The target was a RelE/ParE family toxin from a type II toxin-antitoxin system of Stomatobaculum longum. The binding site lay on a mostly helical surface, where a hydrophobic patch was bordered by polar and charged side chains.

Target sequence: MNQLHFSPSAQQDLLKIKQYIEEELRNPTAAESTVQRILQSLHILKQYAQAGTPLATLTAVKTDYRFITGGNYMSFYRIRQTDIYIDRILYSHRDYLRTLLQPAPSADNSDDEAETFH

Starting minibinder, 65 residues: SKLKYINRLFDRIEELLRKKGDIEGIREARARRRKVKKSNLSEEEKFDIIIELFEIIIDIEEENQ

This is the structural model for those sequences.
């Protein structure tokens, strides 16, 4: 089976999604079911690493990212043999290409430009 | 907190295992919960446990299909 690895950004993405639904939308049940739906989509990758869609089908930018959808959220990952690196988990109606494919920002403004939830 | 969430996920796992009649699974889940409660876990370790517990839930739910 393949191994899933969540980047620090992906970990924050998931926890901020949970927190937003729980606190701002006042819906703890939906927060848990949303997190579970995201993780269910990623669980498929443990057996089928290529189940997600190549991001290159959606953009002219050369990339080896794939994505898989769980509810209204897209999880962006890369395959390295039996290791699956989940780099971001983003809302599907957002400009995720800008967020995912940005050059690494300087340390001074990384927080301000890493908006993962809207 | 993450520990509060971890406890809720263990509760869900025990409920699912109880519906299956999996007595050994319940014993294992309870033993693992006790080890987690005794551990001095970093925030990163707590995240990893949350993911592992969700994967257990997903596996149990898929076995019922």
């Amino acid at each position: 089976m393949n191994q899933l690895h969540f980047s620090p950004s992906a970990q924050q993405d998931l926890l901020k999604i949970k927190q937003y639904i729980e606190e701002e939308l006042r819906n703890p049940t939906a927060a848990e079911s949303t997190v579970q739906r995201i993780l269910q989509s990623l669980h498929i990758l443990k057996q089928y690493a290529q189940a997600g869609t190549p991001l290159a089908t959606l953009t002219a930018v050369k990339t080896d990212y794939r994505f898989i959808t769980g509810g209204n959220y897209m999880s962006f990952y890369r395959i390295r043999q039996t290791d699956i690196y989940i780099d971001r988990i983003l809302y599907s109606h957002r400009d995720y290409l800008r967020t995912l494919l940005q050059p690494a920002p300087s340390a001074d403004n990384s927080d301000d430009e890493a908006e993962t939830f809207h | 907190s993450k520990l509060k969430y971890i406890n809720r996920l263990f509760d869900r796992i025990e409920e699912l295992l109880r519906k299956k009649g999996d007595i050994e699974g319940i014993r294992e889940a309870r033993a693992r919960r006790r080890k987690v409660k005794k551990s001095n876990l970093s925030e990163e370790e707590k995240f990893d446990i949350i993911i592992e517990l969700f994967e257990i839930i997903i596996d149990i739910e898929e076995e019922n299909q």

All structures and outcomes were computed rather than measured, so every statement about binding is a prediction drawn from a modelled interface.

In the starting model, binder helix 3 laid Phe47, Ile51, Phe54 and Ile58 along the patch, which included target Phe6, Leu14, Leu15, Val35 and Leu39. Binder helix 1 formed salt bridges with target Glu22 and Glu32. Each mutant was compared with the reference, meaning the best design up to that point. Residues belong to the binder unless assigned to the target.

## Mutant 1

With p.Phe47Val and p.Ile58Gln, predicted affinity decreased relative to the starting design. Phe47 had rested against target Phe6, Gln11, Leu14 and Leu15, and Ile58 against target Leu39, Gln40 and His43. The mutant could not be placed reliably. A smaller side chain at one site and a polar one at the other plausibly weakened both ends of the hydrophobic strip.

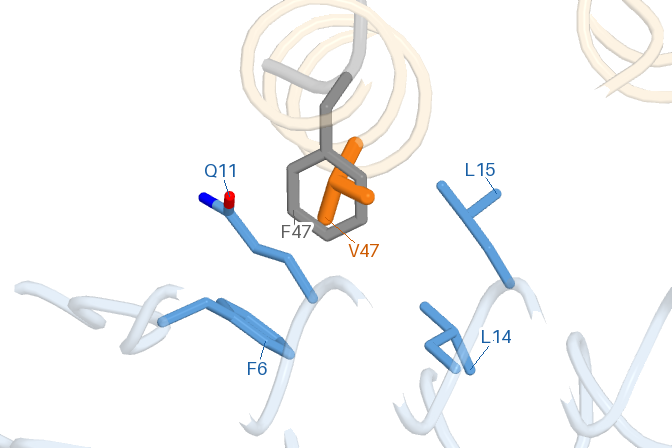
Close-up of p.Phe47Val, with the old side chain in gray, the new one in orange, and target Phe6, Gln11, Leu14 and Leu15 in blue. The close-ups each come from a single predicted structure, whose polar contacts are dashed; only those that persist from model to model count as bonds in the text.

## Mutant 2

The changes p.Phe47Leu and p.Ile58Gly sent computed binding down, and the binding geometry became uncertain. Leucine is hydrophobic but lacks the flat ring that had met target Phe6. Glycine removed the side chain that had covered target Leu39, and it also tends to destabilize helices.

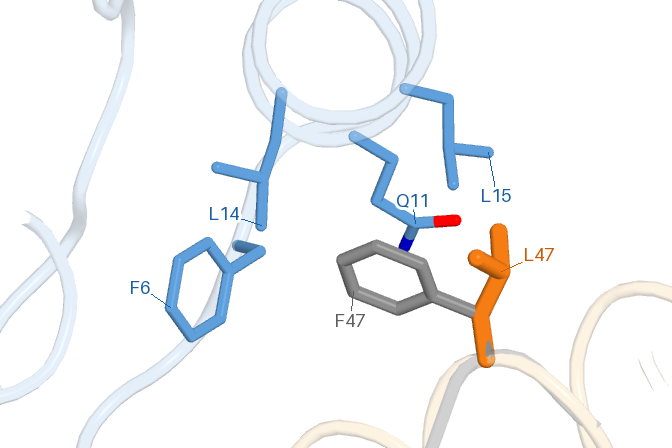
The p.Phe47Leu change, overlaid on the reference pose, beside target Phe6, Gln11, Leu14 and Leu15.

## Mutant 3

When p.Phe47Val was paired with p.Glu61Gln, the modelled interface deteriorated. No dependable pose showed whether Gln61 kept the hydrogen bond from Glu61 to target Gln36. Because glutamine can still form such bonds, loss of the Phe47 ring seemed the likelier cause.

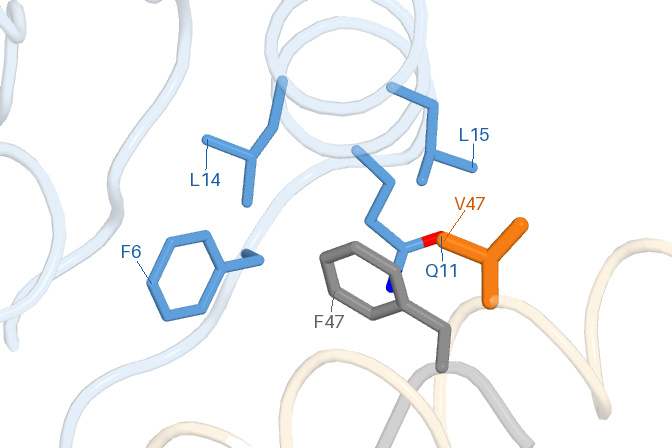
The p.Phe47Val change among target Phe6, Gln11, Leu14 and Leu15.

## Mutant 4

Combining p.Lys2Tyr, p.Arg8Phe and p.Phe47Leu decreased predicted affinity. In the reference, Lys2 only grazed target Leu15, while Arg8 paired with target Glu22 and lay near the like charge of target Lys18. Phenylalanine at position 8 would remove that repulsion but also the salt bridge. The mutant's placement was unresolved, and this trade could not be separated from the change at Phe47.

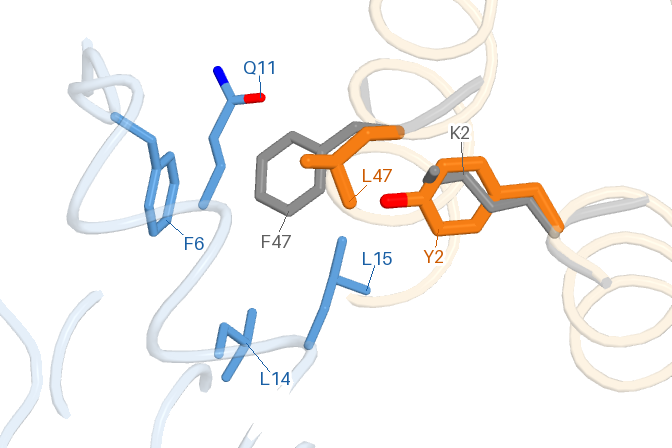
The p.Phe47Leu and p.Lys2Tyr changes, overlaid on the reference pose, with target Phe6, Gln11, Leu14 and Leu15.

## Mutant 5

After p.Phe47Ile and p.Glu62Ile, computed binding went down, with no trustworthy arrangement of the complex. Glu62 had made only marginal contact with target His43, so little direct interaction was at stake there. The branched isoleucine at position 47 may have filled the space beside target Phe6 and Leu14 less well than a ring.

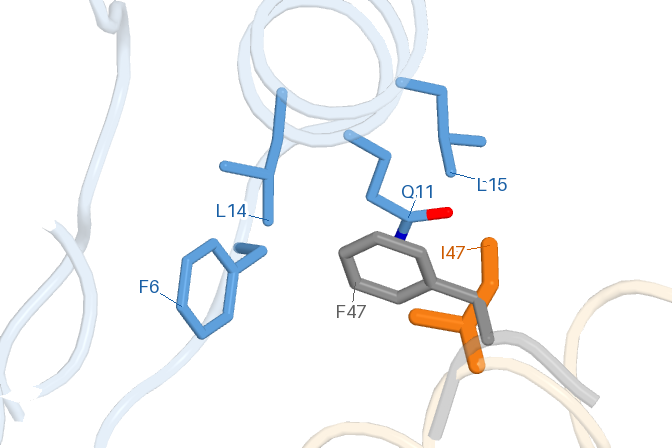
The p.Phe47Ile change, superimposed on the reference pose, near target Phe6, Gln11, Leu14 and Leu15.

## Mutant 6

The mutant carrying p.Leu9Phe and p.Glu55Arg had decreased predicted affinity. Leu9 had scarcely reached target Glu32, whereas Glu55 had formed a salt bridge with target Lys46. Arginine would put a positive charge beside that lysine, a plausible penalty, although the new contacts could not be established.

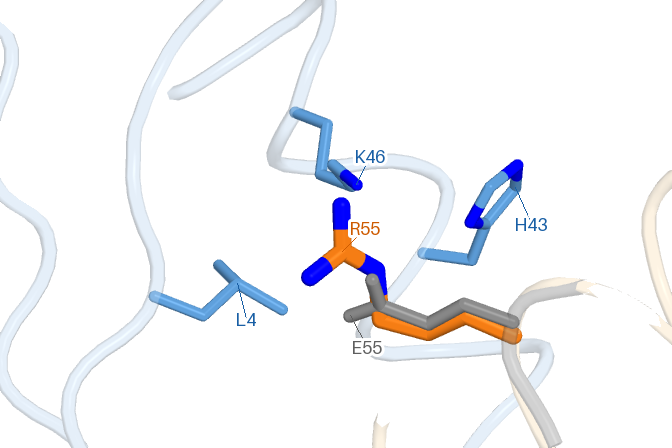
The p.Glu55Arg change, overlaid on the reference pose, with target Leu4, His43 and Lys46.

## Mutant 7

With p.Glu43Gly and p.Glu55Asp, the modelled interface improved greatly. Asp55 kept the salt bridge to target Lys46 and added both a hydrogen bond and packing against target His43. Binder position 43 had no persistent target contact before or after. The shorter acid apparently held its charge where it could engage both target residues, although a contribution from the glycine could not be excluded. This mutant became the reference, and both changes were carried forward.

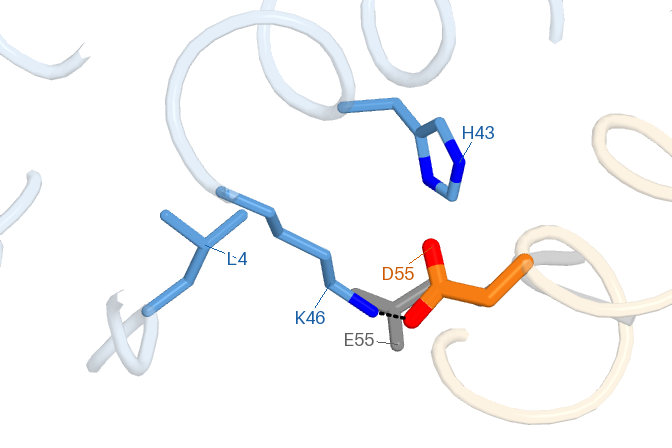
The p.Glu55Asp change beside target Leu4, His43 and Lys46.

## Mutant 8

Adding p.Glu44Trp and p.Asp59Glu to the new reference brought computed binding down. Glu44 had just brushed target Gln11, and Trp44 now lay against target Pro8 and Gln11. Glu59 still touched target His43 but lacked the hydrogen bond made by Asp59. The extra packing at the edge may not have repaid the loss of that bond.

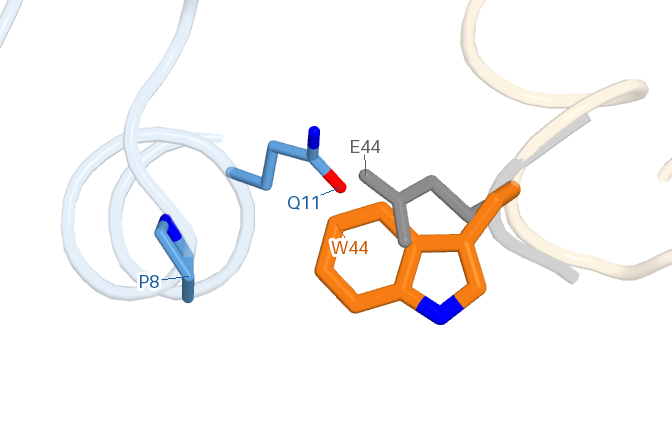
The p.Glu44Trp change with target Pro8 and Gln11.

## Mutant 9

The pair p.Ile51Val and p.Ile58Phe decreased predicted affinity. Val51 retained contact with target Phe6 but no longer reached target Leu39. Phe58 kept the contacts of isoleucine and extended to target Gln36, and Asp55 gained packing against target Lys46. However, Glu61 lost its hydrogen bond to target Gln36, and Arg12 its salt bridge to target Glu32. The bulkier ring may have disturbed these polar pairs while valine left the centre underfilled.

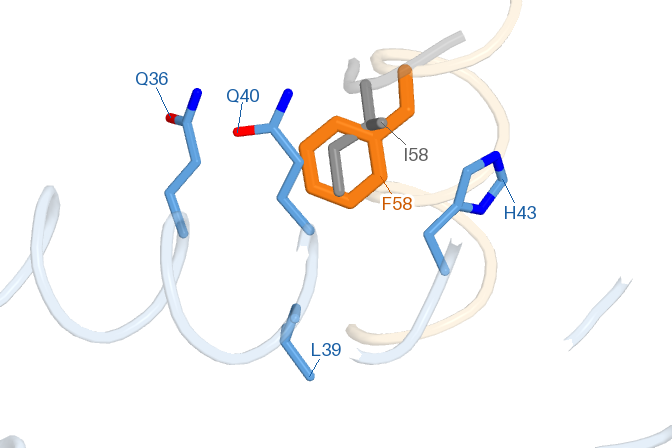
The p.Ile58Phe change among target Gln36, Leu39, Gln40 and His43.

## Mutant 10

With p.Glu44Asp, p.Phe47Tyr and p.Phe54Asn, the modelled interface deteriorated sharply, and no reliable pose emerged. In this reference Glu44 was peripheral, Phe47 contacted target Phe6, Gln11 and Leu14, and Phe54 covered target Val35, Gln36 and Leu39. A hydroxyl at position 47 and a small amide at position 54 would both bring polar groups onto largely nonpolar surface, where burying them was probably costly.

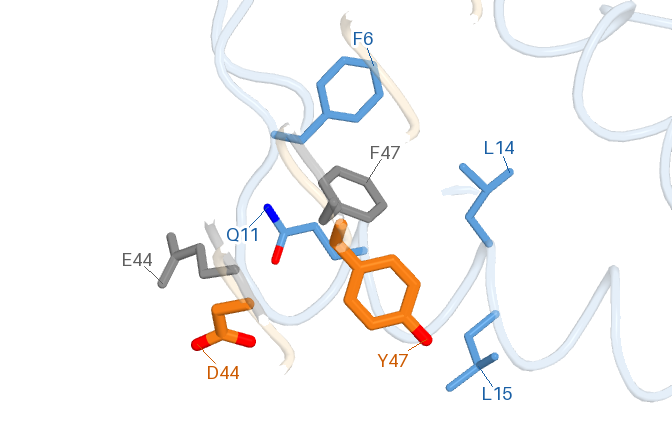
The p.Phe47Tyr and p.Glu44Asp changes with target Phe6, Gln11, Leu14 and Leu15.

## Mutant 11

Introducing p.Arg12Gly and p.Phe47Trp drove computed binding far down. Glycine could supply neither the salt bridge from Arg12 to target Glu32 nor its hydrogen bond to target Gln36. Tryptophan may also have been too large for the Phe47 site, but the model was too uncertain to show this.

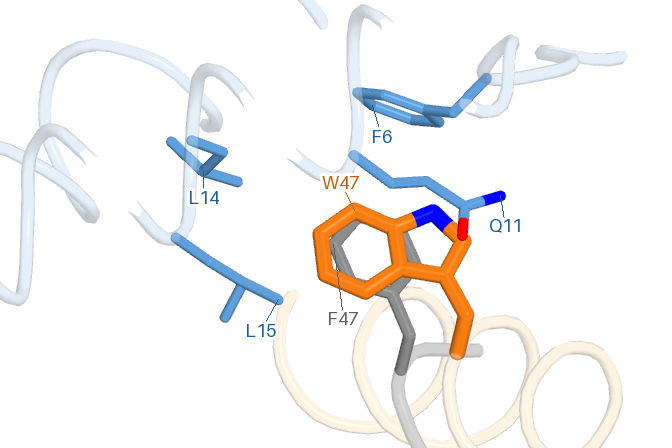
The p.Phe47Trp change beside target Phe6, Gln11, Leu14 and Leu15.

## Mutant 12

For p.Glu44Asp with p.Ile51Met, predicted affinity decreased steeply, and the binder's position was poorly defined. Ile51 had sat between target Phe6 and Leu39, whereas Glu44 hardly met target Gln11. The longer, more flexible methionine was therefore the stronger suspect, suggesting that shape mattered here as well as hydrophobicity.

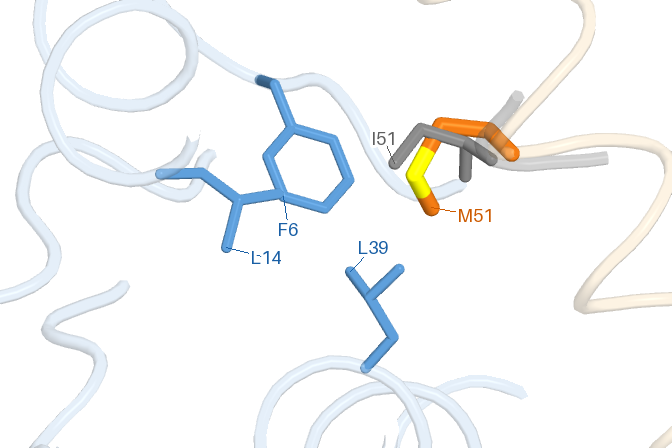
The p.Ile51Met change with target Phe6, Leu14 and Leu39.

## Mutant 13

Together, p.Lys2Ile, p.Ile51Tyr and p.Glu61Thr made the modelled interface deteriorate severely. Lys2 had leaned on target Leu15, and Glu61 had hydrogen-bonded to target Gln36. Tyrosine may have crowded the space between target Phe6 and Leu39, and threonine may have been too short to keep the hydrogen bond. Neither idea could be checked without a credible pose.

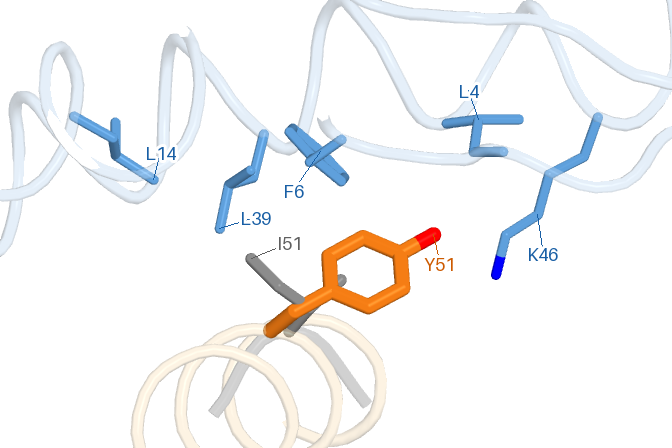
The p.Ile51Tyr change among target Leu4, Phe6, Leu14, Leu39 and Lys46.

## Mutant 14

After p.Tyr5Phe, p.Phe47Glu and p.Ile60Leu, computed binding went down by a wide margin, and the complex was not modelled with confidence. Tyr5 had contacted target Lys18 and Glu32, while Ile60 had no consistent partner on the target. The most drastic change was at position 47, where a carboxylate would be poorly accommodated beside target Phe6 and Leu14.

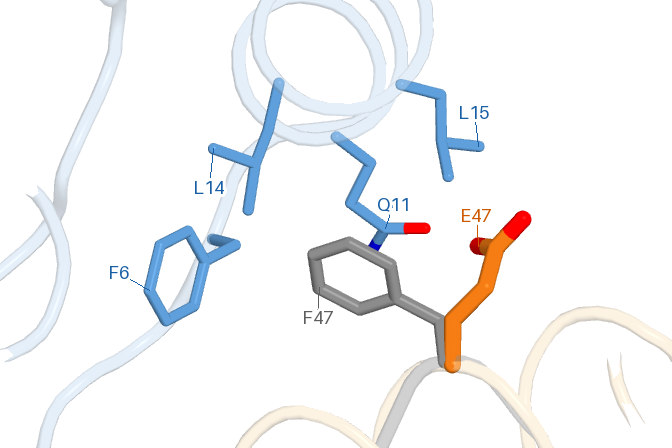
The p.Phe47Glu change, superimposed on the reference pose, with target Phe6, Gln11, Leu14 and Leu15.

## Mutant 15

The changes p.Lys2Leu, p.Glu44Ser and p.Asp55His produced a large decrease in predicted affinity and left the pose in doubt. Lys2 and Glu44 had lain at the rim, by target Leu15 and Gln11 respectively. Asp55 had engaged target His43 and Lys46, and a bulkier, mostly neutral histidine could not be expected to replace its salt bridge. As with arginine earlier, the result was consistent with a need for an acid here.

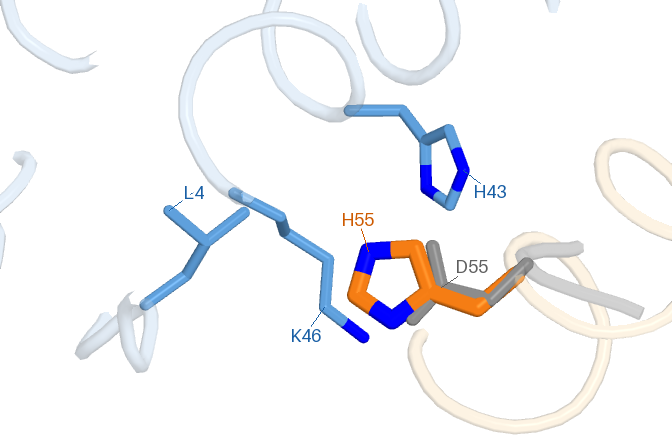
The p.Asp55His change near target Leu4, His43 and Lys46.

## Mutant 16

With p.Tyr5Trp, p.Arg32Tyr and p.Glu44Val, computed binding went up substantially. Trp5 kept the packing against target Lys18 and reached target Val35 in place of target Glu32, which Phe54 now contacted. Binder position 32 still made no stable target contact, and Val44, like the glutamate, only skimmed target Gln11. The larger indole plausibly extended coverage of the hydrophobic patch, though its effect was not isolated. All three changes were carried forward in the new reference.

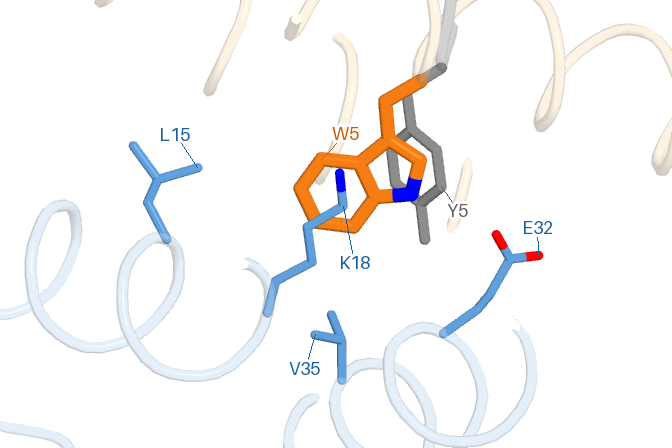
The p.Tyr5Trp change with target Leu15, Lys18, Glu32 and Val35.

## Mutant 17

The changes p.Asn7Met, p.Glu28Arg and p.Ile49Val left predicted affinity essentially unchanged. None of these positions made lasting contact with the target in either design, which probably explained the tolerance. The reference was retained.

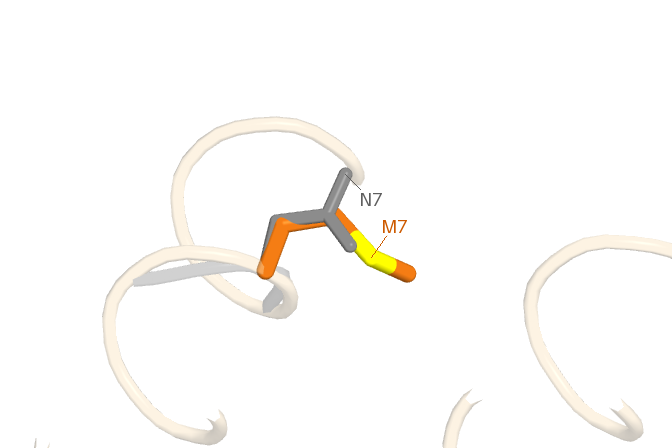
The p.Asn7Met change, with no target residue near enough to be drawn.

## The resulting design

Mutant 16 was the best design overall, with predicted affinity far above that of the starting minibinder. It carried p.Tyr5Trp, p.Arg32Tyr, p.Glu43Gly, p.Glu44Val and p.Glu55Asp, and its interface was modelled with confidence.

Final sequence: SKLKWINRLFDRIEELLRKKGDIEGIREARAYRRKVKKSNLSGVEKFDIIIELFDIIIDIEEENQ

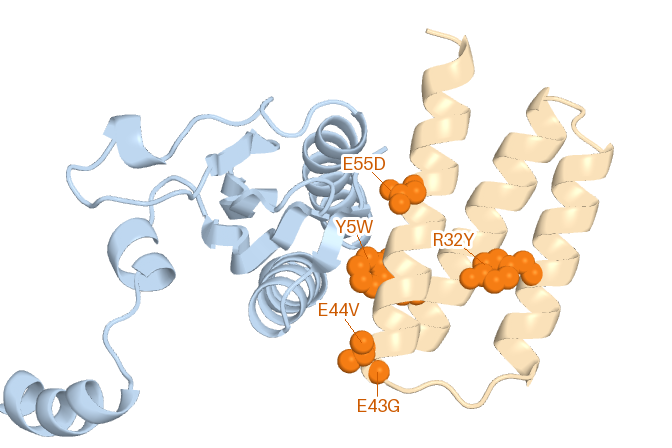
The whole final complex, with the target in pale blue, the binder in pale orange, and side chains that differ from the start as orange spheres.

Because every mutant combined changes, the preferences at single positions remained inferences. The predictions favored a closely fitted hydrophobic strip on helix 3: phenylalanine at 47 against target Phe6 and Leu14, isoleucine at 51 between target Phe6 and Leu39, phenylalanine at 54 over target Val35, and isoleucine at 58 by target Leu39 and His43. Beside it they favored short acids, with Asp55 engaging target His43 and Lys46 and Asp59 bonding to the same histidine, while Glu61 reached target Gln36. On helix 1, the preferred design had a large aromatic at position 5 against target Lys18 and Val35, and kept Arg8 and Arg12 paired with target Glu22 and Glu32.

The predictions disfavored every mutant that replaced Phe47 or Ile51, even conservatively. They also argued against polar residues or extra bulk within the strip, removal of the negative charge at position 55, and new packing gained at the expense of existing hydrogen bonds and salt bridges.